# Fitting a minibinder around a loop tryptophan

A tryptophan sits in a loop of the UPF0235 protein MmiHf6_16400 from Methanosarcinales, with a glutamate on one side and an arginine on the other. This protein is our target, and our binder is a helical miniprotein of 93 residues. Every structure and outcome here is predicted, and none comes from a measurement.

Target sequence: MPFEDALREKDGAVFIDLEVTPGSKVIQVPSGYNEWRKRIEIKITQAAQKGKANEQIIDEMSALFGISSSRISIENGMTSSKKTVKIEGINVSEIQKILEAKL

Starting binder: SLEVLREELRKKQEEKIKIAEEEGVDPEEVEEFKELLPKVGEPSIKVMIQAVKGLITDFSEILKNLENPSPVIEENIQINRNFLKELERKQSQ

The two are predicted to dock like this:
């Protein structure tokens, strides 16, 4: 599956490369896969400012994968649309299964 | 032809890198832009649309993060919006 290029597993955590559209009219997580950037696309409603977008991203990842938000962090791209999230307590195959059903 | 559009895309990706370097964008972000260049091969029209949307996003983020951005950044946003319209027309044919 092409979206698997956005995923990395290391030390019991999965890293997901995202392309984030903030300030959207709707929440859509995931909204697609960007083959050019090898990033999973998401749409969120919060603005990019003051960490509000990052908080919503973590909440939406928590809901999507059924993992506590305390196990989810933004590893890079804190001020960029190109972000990487780290998720603990789930393996890459579980994440692939969930994303496959939605992509 | 689709090959002409692919060549235009490659040139626009290179122009982004050049402008980012000239405007003093963080070297790590410039390196990320350079890593995308090898993907200039033979992208489908759908992938080209994704790439041009990325160009617009990247220029918009550069504009937002600089205190005194030159007019070239806004000019390139418009250039790429026009190219995006061209690609979208091609896709719908």
């Amino acid at each position: 599956m092409p979206f698997e290029d956005a995923l990395r597993e290391k030390d019991g955590a999965v890293f997901i490369d995202l392309e984030v559209t903030p300030g959207s009219k709707v929440i859509q997580v995931p909204s697609g896969y960007n083959e050019w950037r090898k990033r999973i696309e998401i749409k969120i409603t919060q603005a990019a400012q003051k960490g509000k977008a990052n908080e919503q991203i973590i909440d939406e990842m928590s809901a999507l994968f059924g993992i506590s938000s305390s196990r989810i962090s933004i590893e890079n791209g804190m001020t960029s649309s190109k972000k990487t999230v780290k998720i603990e307590g789930i393996n890459v195959s579980e994440i692939q299964k969930i994303l496959e059903a939605k992509l | 032809s689709l090959e002409v559009l692919r060549e235009e895309l490659r040139k626009k990706q290179e122009e982004k890198i050049k402008i980012a370097e000239e405007e003093g964008v963080d070297p790590e972000e410039v390196e990320e832009f350079k890593e995308l260049l090898p993907k200039v091969g033979e992208p489908s029209i759908k992938v080209m649309i994704q790439a041009v949307k990325g160009l617009i996003t990247d220029f918009s983020e550069i504009l937002k993060n600089l205190e005194n951005p030159s007019p070239v950044i806004e000019e390139n946003i418009q250039i790429n919006r026009n190219f995006l319209k061209e690609l979208e027309r091609k896709q719908s044919q």

The tryptophan is target W36, between E35 and R37. Each mutant is made from the running best and compared with it, beginning with the starting binder.

## The edges of the interface

Binder K64, on helix 3, only grazes target A48. What happens when the swap K64Q removes its charge?

Prediction: The mutant ranks lower, and the starting binder stays. No reliable bound pose emerges, and so faint an original contact does not explain the loss.

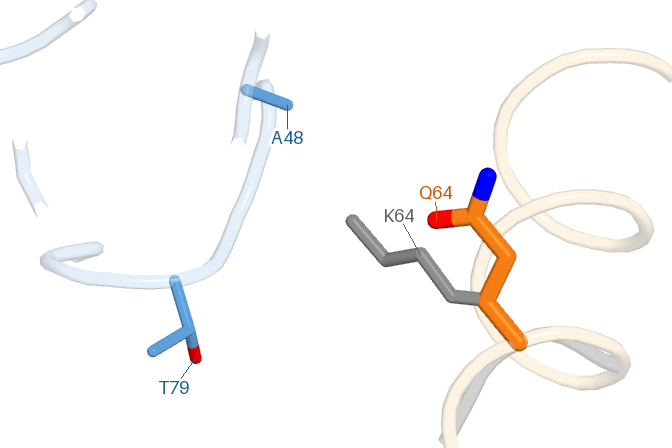
K64Q with target A48 and T79, showing the old side chain in gray, the new one in orange and target residues in blue. These views use one predicted model apiece and draw its polar contacts as dashes; the text goes by what most predictions agree on, which may be fewer bonds.

Binder K39 lies in a loop and makes no lasting contact with the target. What does reversing its charge with K39E do?

Prediction: Predicted affinity decreases sharply, and the binder cannot be placed with confidence. Charge can act at a distance, so the lysine may matter without touching, but the contacts offer no explanation.

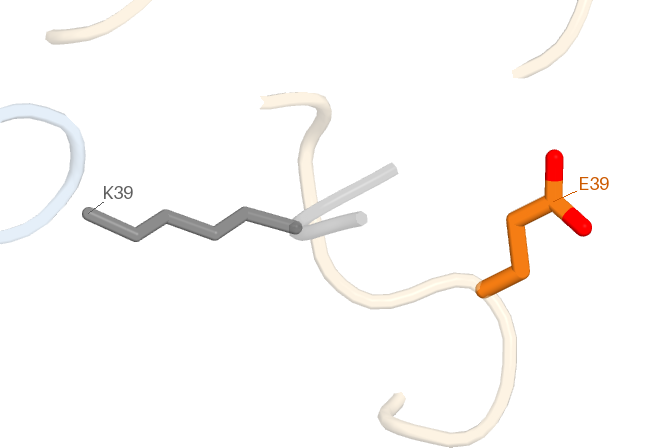
K39E, with the old binder laid onto the new pose and no target residue near enough to draw.

On helix 3, binder T57 brushes target E19 and S81. How does T57D fare?

Prediction: This swap is computed to be strongly unfavorable, and the pose is uncertain. Aspartate may be repelled by target E19, and it is also a poor helix former.

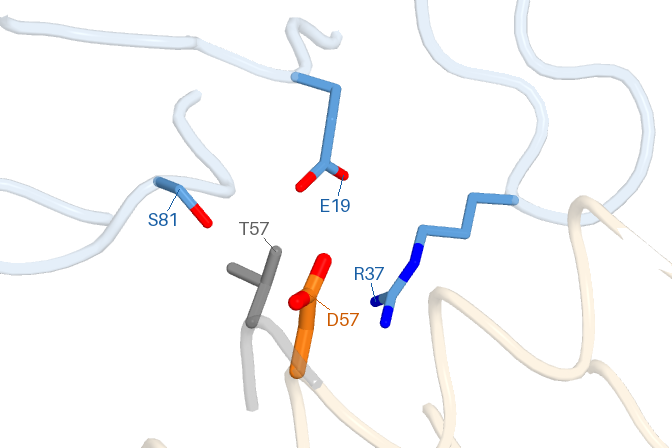
T57D with target E19, R37 and S81.

Return to binder K39, which has no steady partner on the target. What if it becomes hydrophobic, as in K39L?

Prediction: The mutant ranks far lower, with no trustworthy pose. Leucine and glutamate both fare badly here, which suggests that the cost comes from losing something lysine supplies, perhaps its positive charge.

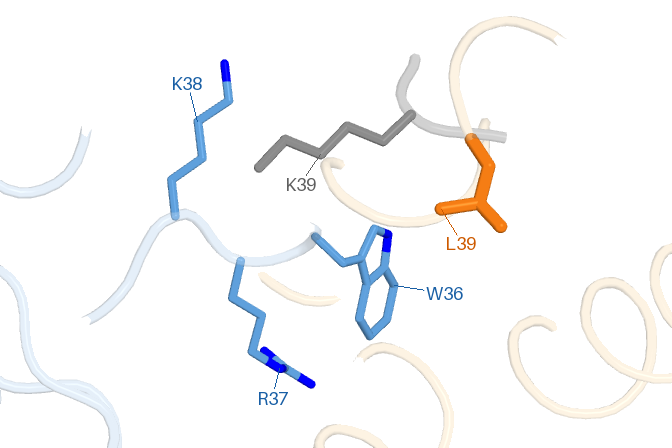
K39L with target W36, R37 and K38.

## Around the target's tryptophan and arginine

Binder A51, on helix 3, rests its methyl group against target W36. What follows when A51S adds a hydroxyl?

Prediction: The predicted effect is strongly negative, and the binder finds no convincing position. A hydroxyl pressed against the ring would probably give up water without gaining a good hydrogen bond.

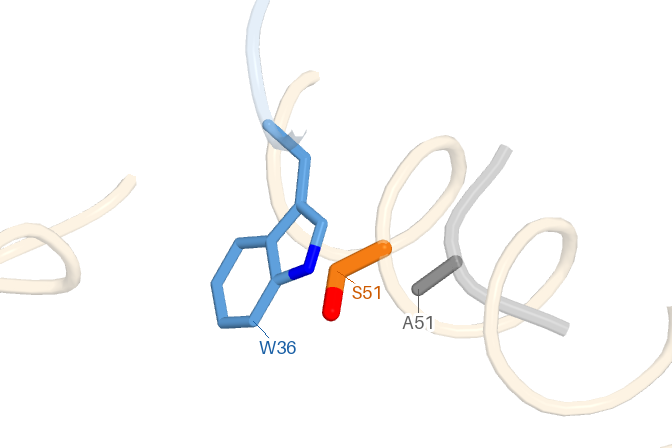
A51S with target W36.

One helical turn away, binder V47 lies against target E35 and W36. What does an aromatic ring do here, in V47Y?

Prediction: The swap is expected to reduce affinity. Without a dependable pose the reason is a guess, but tyrosine may be too large for the space that valine fills.

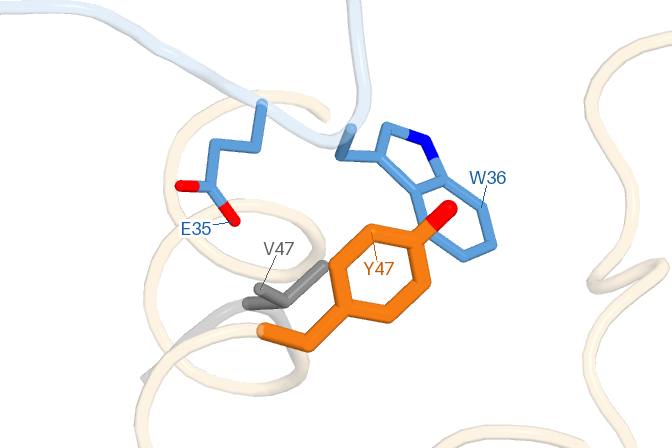
V47Y with target E35 and W36.

The binder has its own residue 36, a leucine on helix 2 that leans on target R37. What comes of L36E?

Prediction: Predicted affinity increases, and this mutant becomes the running best. Binder E36 forms a salt bridge with target R37. Elsewhere, binder E61 gains a hydrogen bond to target S80, while the backbone of binder G54 loses its bond to target R37. A carboxylate plausibly suits the arginine better because it can pair with the charged tip, which leucine cannot.

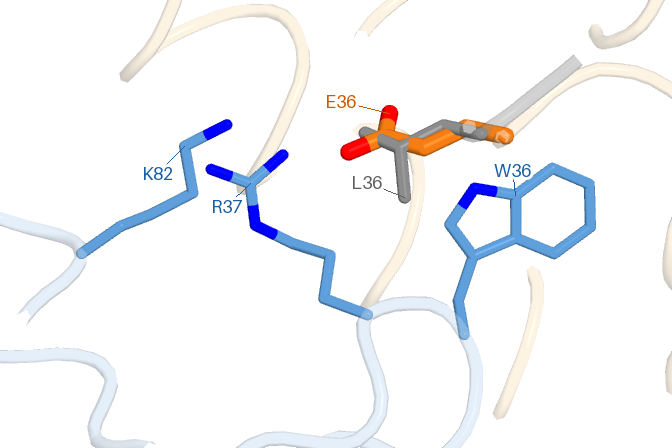
L36E with target W36, R37 and K82.

Binder Q50, on helix 3, hydrogen-bonds to the backbone of target Y33 and E35. It also lies against target N34 and bonds to it through its own backbone. What happens with Q50G?

Prediction: The mutant ranks far higher, so Q50G joins L36E in the running best. G50 keeps only the backbone bond to target N34. However, binder E36 now presses against target W36 and hydrogen-bonds to it, and binder K46 meets target E35. Binder Q13 loses touch with target W36, and binder E61 loses its bond to target S80.

Removing the side chain seems to let the target loop settle more closely against the binder. That fit may be worth more than the glutamine's hydrogen bonds, even though glycine usually weakens a helix.

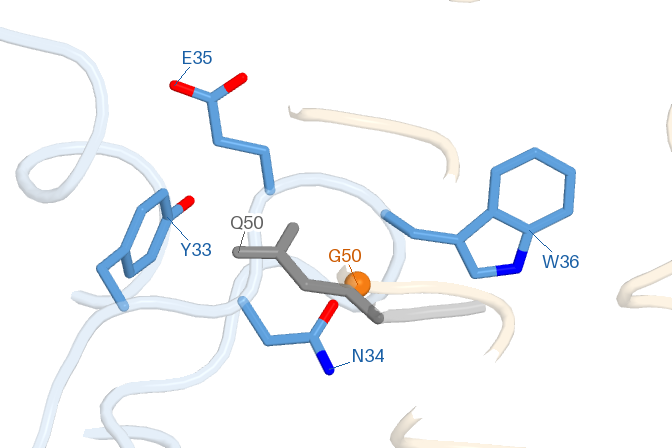
Q50G with target Y33, N34, E35 and W36.

Binder A51 still touches target W36. How does a larger hydrophobic side chain perform, in A51L?

Prediction: A large drop in affinity is expected, and no clear pose survives. Leucine often packs well with tryptophan, but here it probably takes up room that the ring needs.

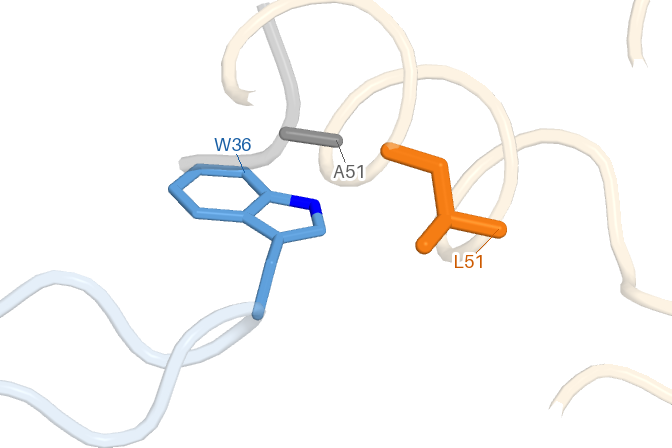
A51L with target W36.

Binder G50 holds target N34 by a backbone hydrogen bond. What does the flexible side chain of G50M bring?

Prediction: The swap is computed to be highly unfavorable. M50 keeps the backbone bond and lies against target N34 and E35. Binder Q13 returns to target W36, and binder E36 gains a salt bridge to target K82. Yet binder E36 lets go of target W36, and binder K46 no longer rests on target E35. Much of the rearrangement seen with glycine is undone, suggesting that a long side chain here acts as a wedge.

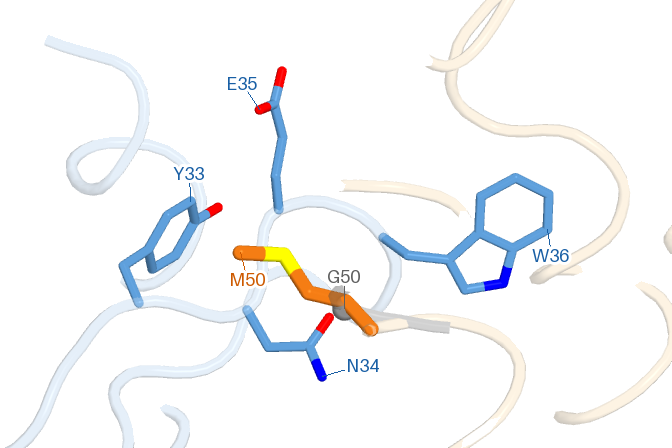
G50M with target Y33, N34, E35 and W36.

## The far end of helix 3

In the running best, binder K64 is just within reach of target P22. What does K64Q do in this setting?

Prediction: The predicted effect is positive, and K64Q is carried forward with L36E and Q50G. Q64 lightly touches target A48 and Q49, and binder Q13 regains its contact with target W36. These small changes do not clearly explain the gain. The same swap ranks lower in the starting binder, so a result can depend on the rest of the sequence.

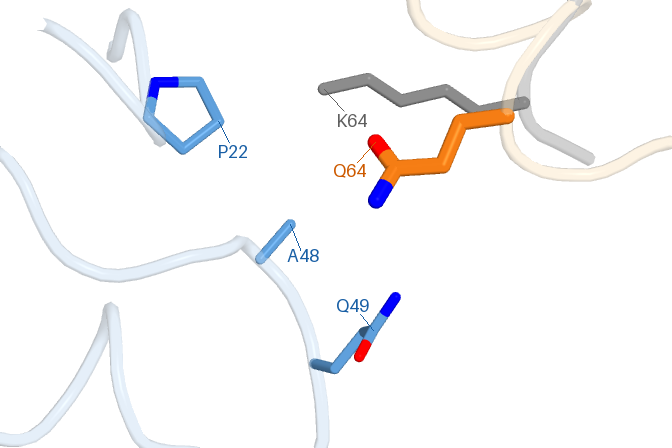
K64Q with target P22, A48 and Q49.

## The binder's cradle for the target loop

Binder E36 pairs with the charge of target R37, while both touching and hydrogen-bonding to target W36. What happens when E36Q keeps the shape and removes the charge?

Prediction: Predicted affinity decreases, so glutamate stays. Q36 only skims target W36 and R37. Binder V40 gains contact with target W36, as does binder V47 with target E35. Meanwhile, binder K46 loses its packing and salt bridge with target E35, and binder K53 its salt bridge with target E41. With both leucine and glutamine ranking below glutamate, the negative charge is probably what counts.

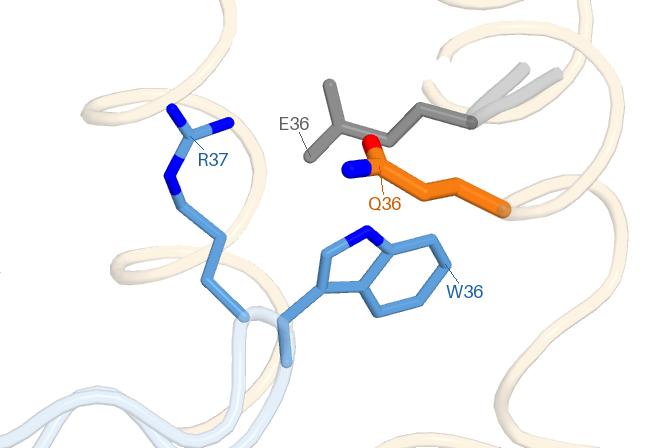
E36Q with target W36 and R37.

By now, binder K39 lies against target W36. How does another positive residue compare, in K39R?

Prediction: Predicted affinity is essentially unchanged, and the running best keeps lysine. R39 also lies against target W36 and adds a hydrogen bond to its backbone, to no evident benefit. Taken with the glutamate and leucine mutants of the starting binder, this suggests a preference for a long, positive side chain.

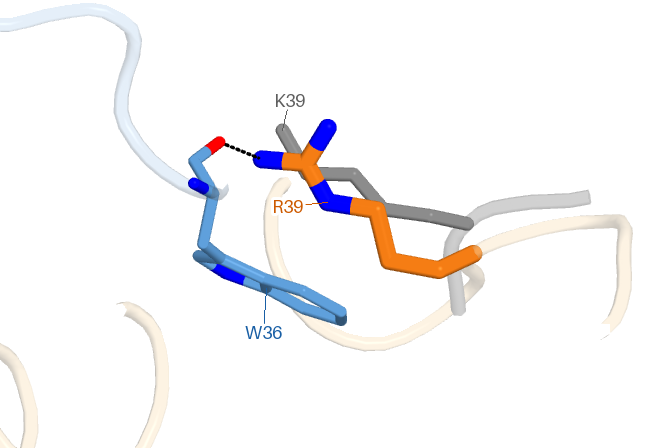
K39R with target W36.

Binder G50 still has its backbone bond to target N34. What about a branched side chain, with G50I?

Prediction: This mutant ranks much lower, and its placement on the target is unreliable. Glutamine, methionine and isoleucine all trail glycine despite their differing chemistry, which points to bulk as the likely problem.

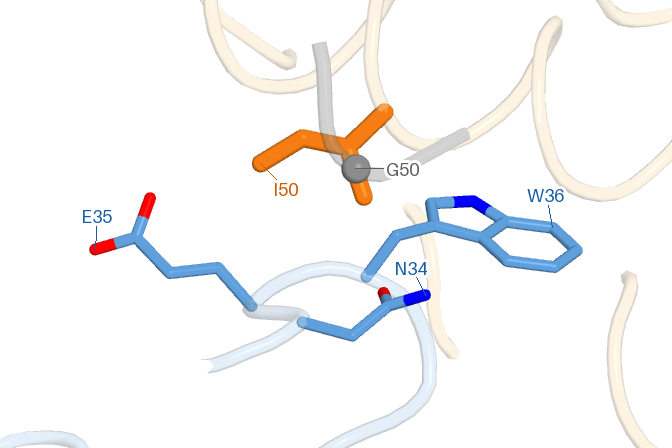
G50I with target N34, E35 and W36.

Binder A51 sits against target W36, the neighbor of R37. What does a negative charge do here, in A51E?

Prediction: The swap is expected to reduce affinity greatly. The binder adopts a different pose, in which E51 leaves target W36 to lie against target R37 and form a salt bridge with it. The original arrangement probably cannot hold a larger, charged group against the ring, and the new bridge does not appear to compensate.

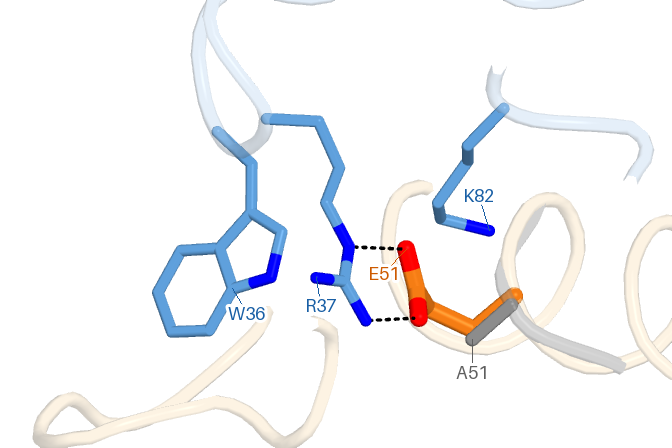
A51E with target W36, R37 and K82, the old binder laid onto the new pose.

With binder A51 resting on target W36 in the running best, how does A51S fare in this background?

Prediction: The predicted effect is negative, and alanine stays. S51 still touches target W36, but binder Q13 and P43 lose their contacts with it. The penalty is milder than in the starting binder, though both results suggest that this spot prefers a nonpolar group.

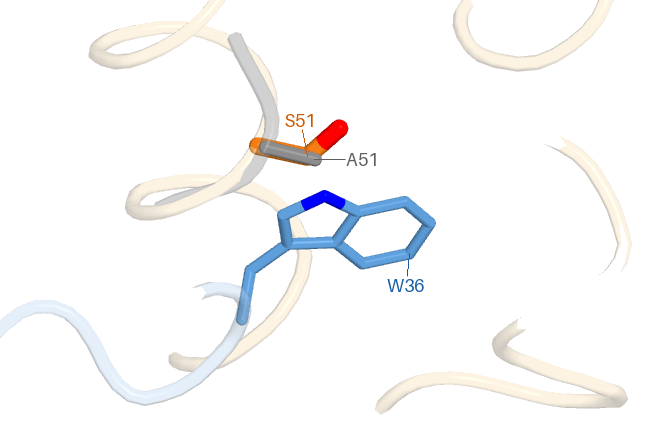
A51S with target W36.

## The whole interface

The best design overall carries L36E, Q50G and K64Q. It ranks far higher than the starting binder, and its interface is predicted with confidence.

Final binder: SLEVLREELRKKQEEKIKIAEEEGVDPEEVEEFKEELPKVGEPSIKVMIGAVKGLITDFSEILQNLENPSPVIEENIQINRNFLKELERKQSQ

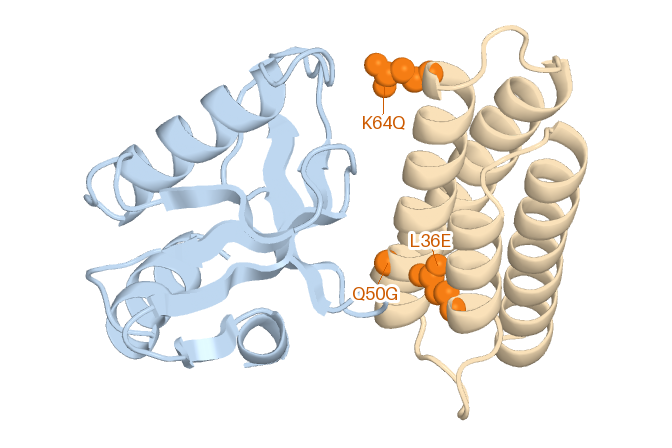
The final complex, with the target in pale blue, the binder in pale orange and the side chains that differ from the start as orange spheres.

So what does this target want from a binder? The predictions favor a close fit around target W36, supplied by binder L9, Q13, E36, K39, P43, V47 and A51. They favor small residues where helix 3 meets that loop: glycine at 50, bonded through its backbone to target N34, and alanine at 51. Valine is preferred to tyrosine at binder position 47, and either lysine or arginine suits position 39.

Around this core, the predictions favor complementary charges. The best-supported case is binder E36 facing target R37. In the modelled complex, binder D58 also pairs with target R37, binder K46 with target E35 and binder K53 with target E41, while binder E61 bonds to the backbone of target S81. No mutant tests those other positions directly. Glutamine at binder position 64 is favored only in the background that already has L36E and Q50G.

The predictions argue against bulk at binder positions 50 and 51, polarity at 51, aspartate at 57 near target E19, and loss of the negative charge at 36 or the positive charge at 39. Above all, they favor leaving the target's tryptophan loop room to settle, even at the price of some hydrogen bonds.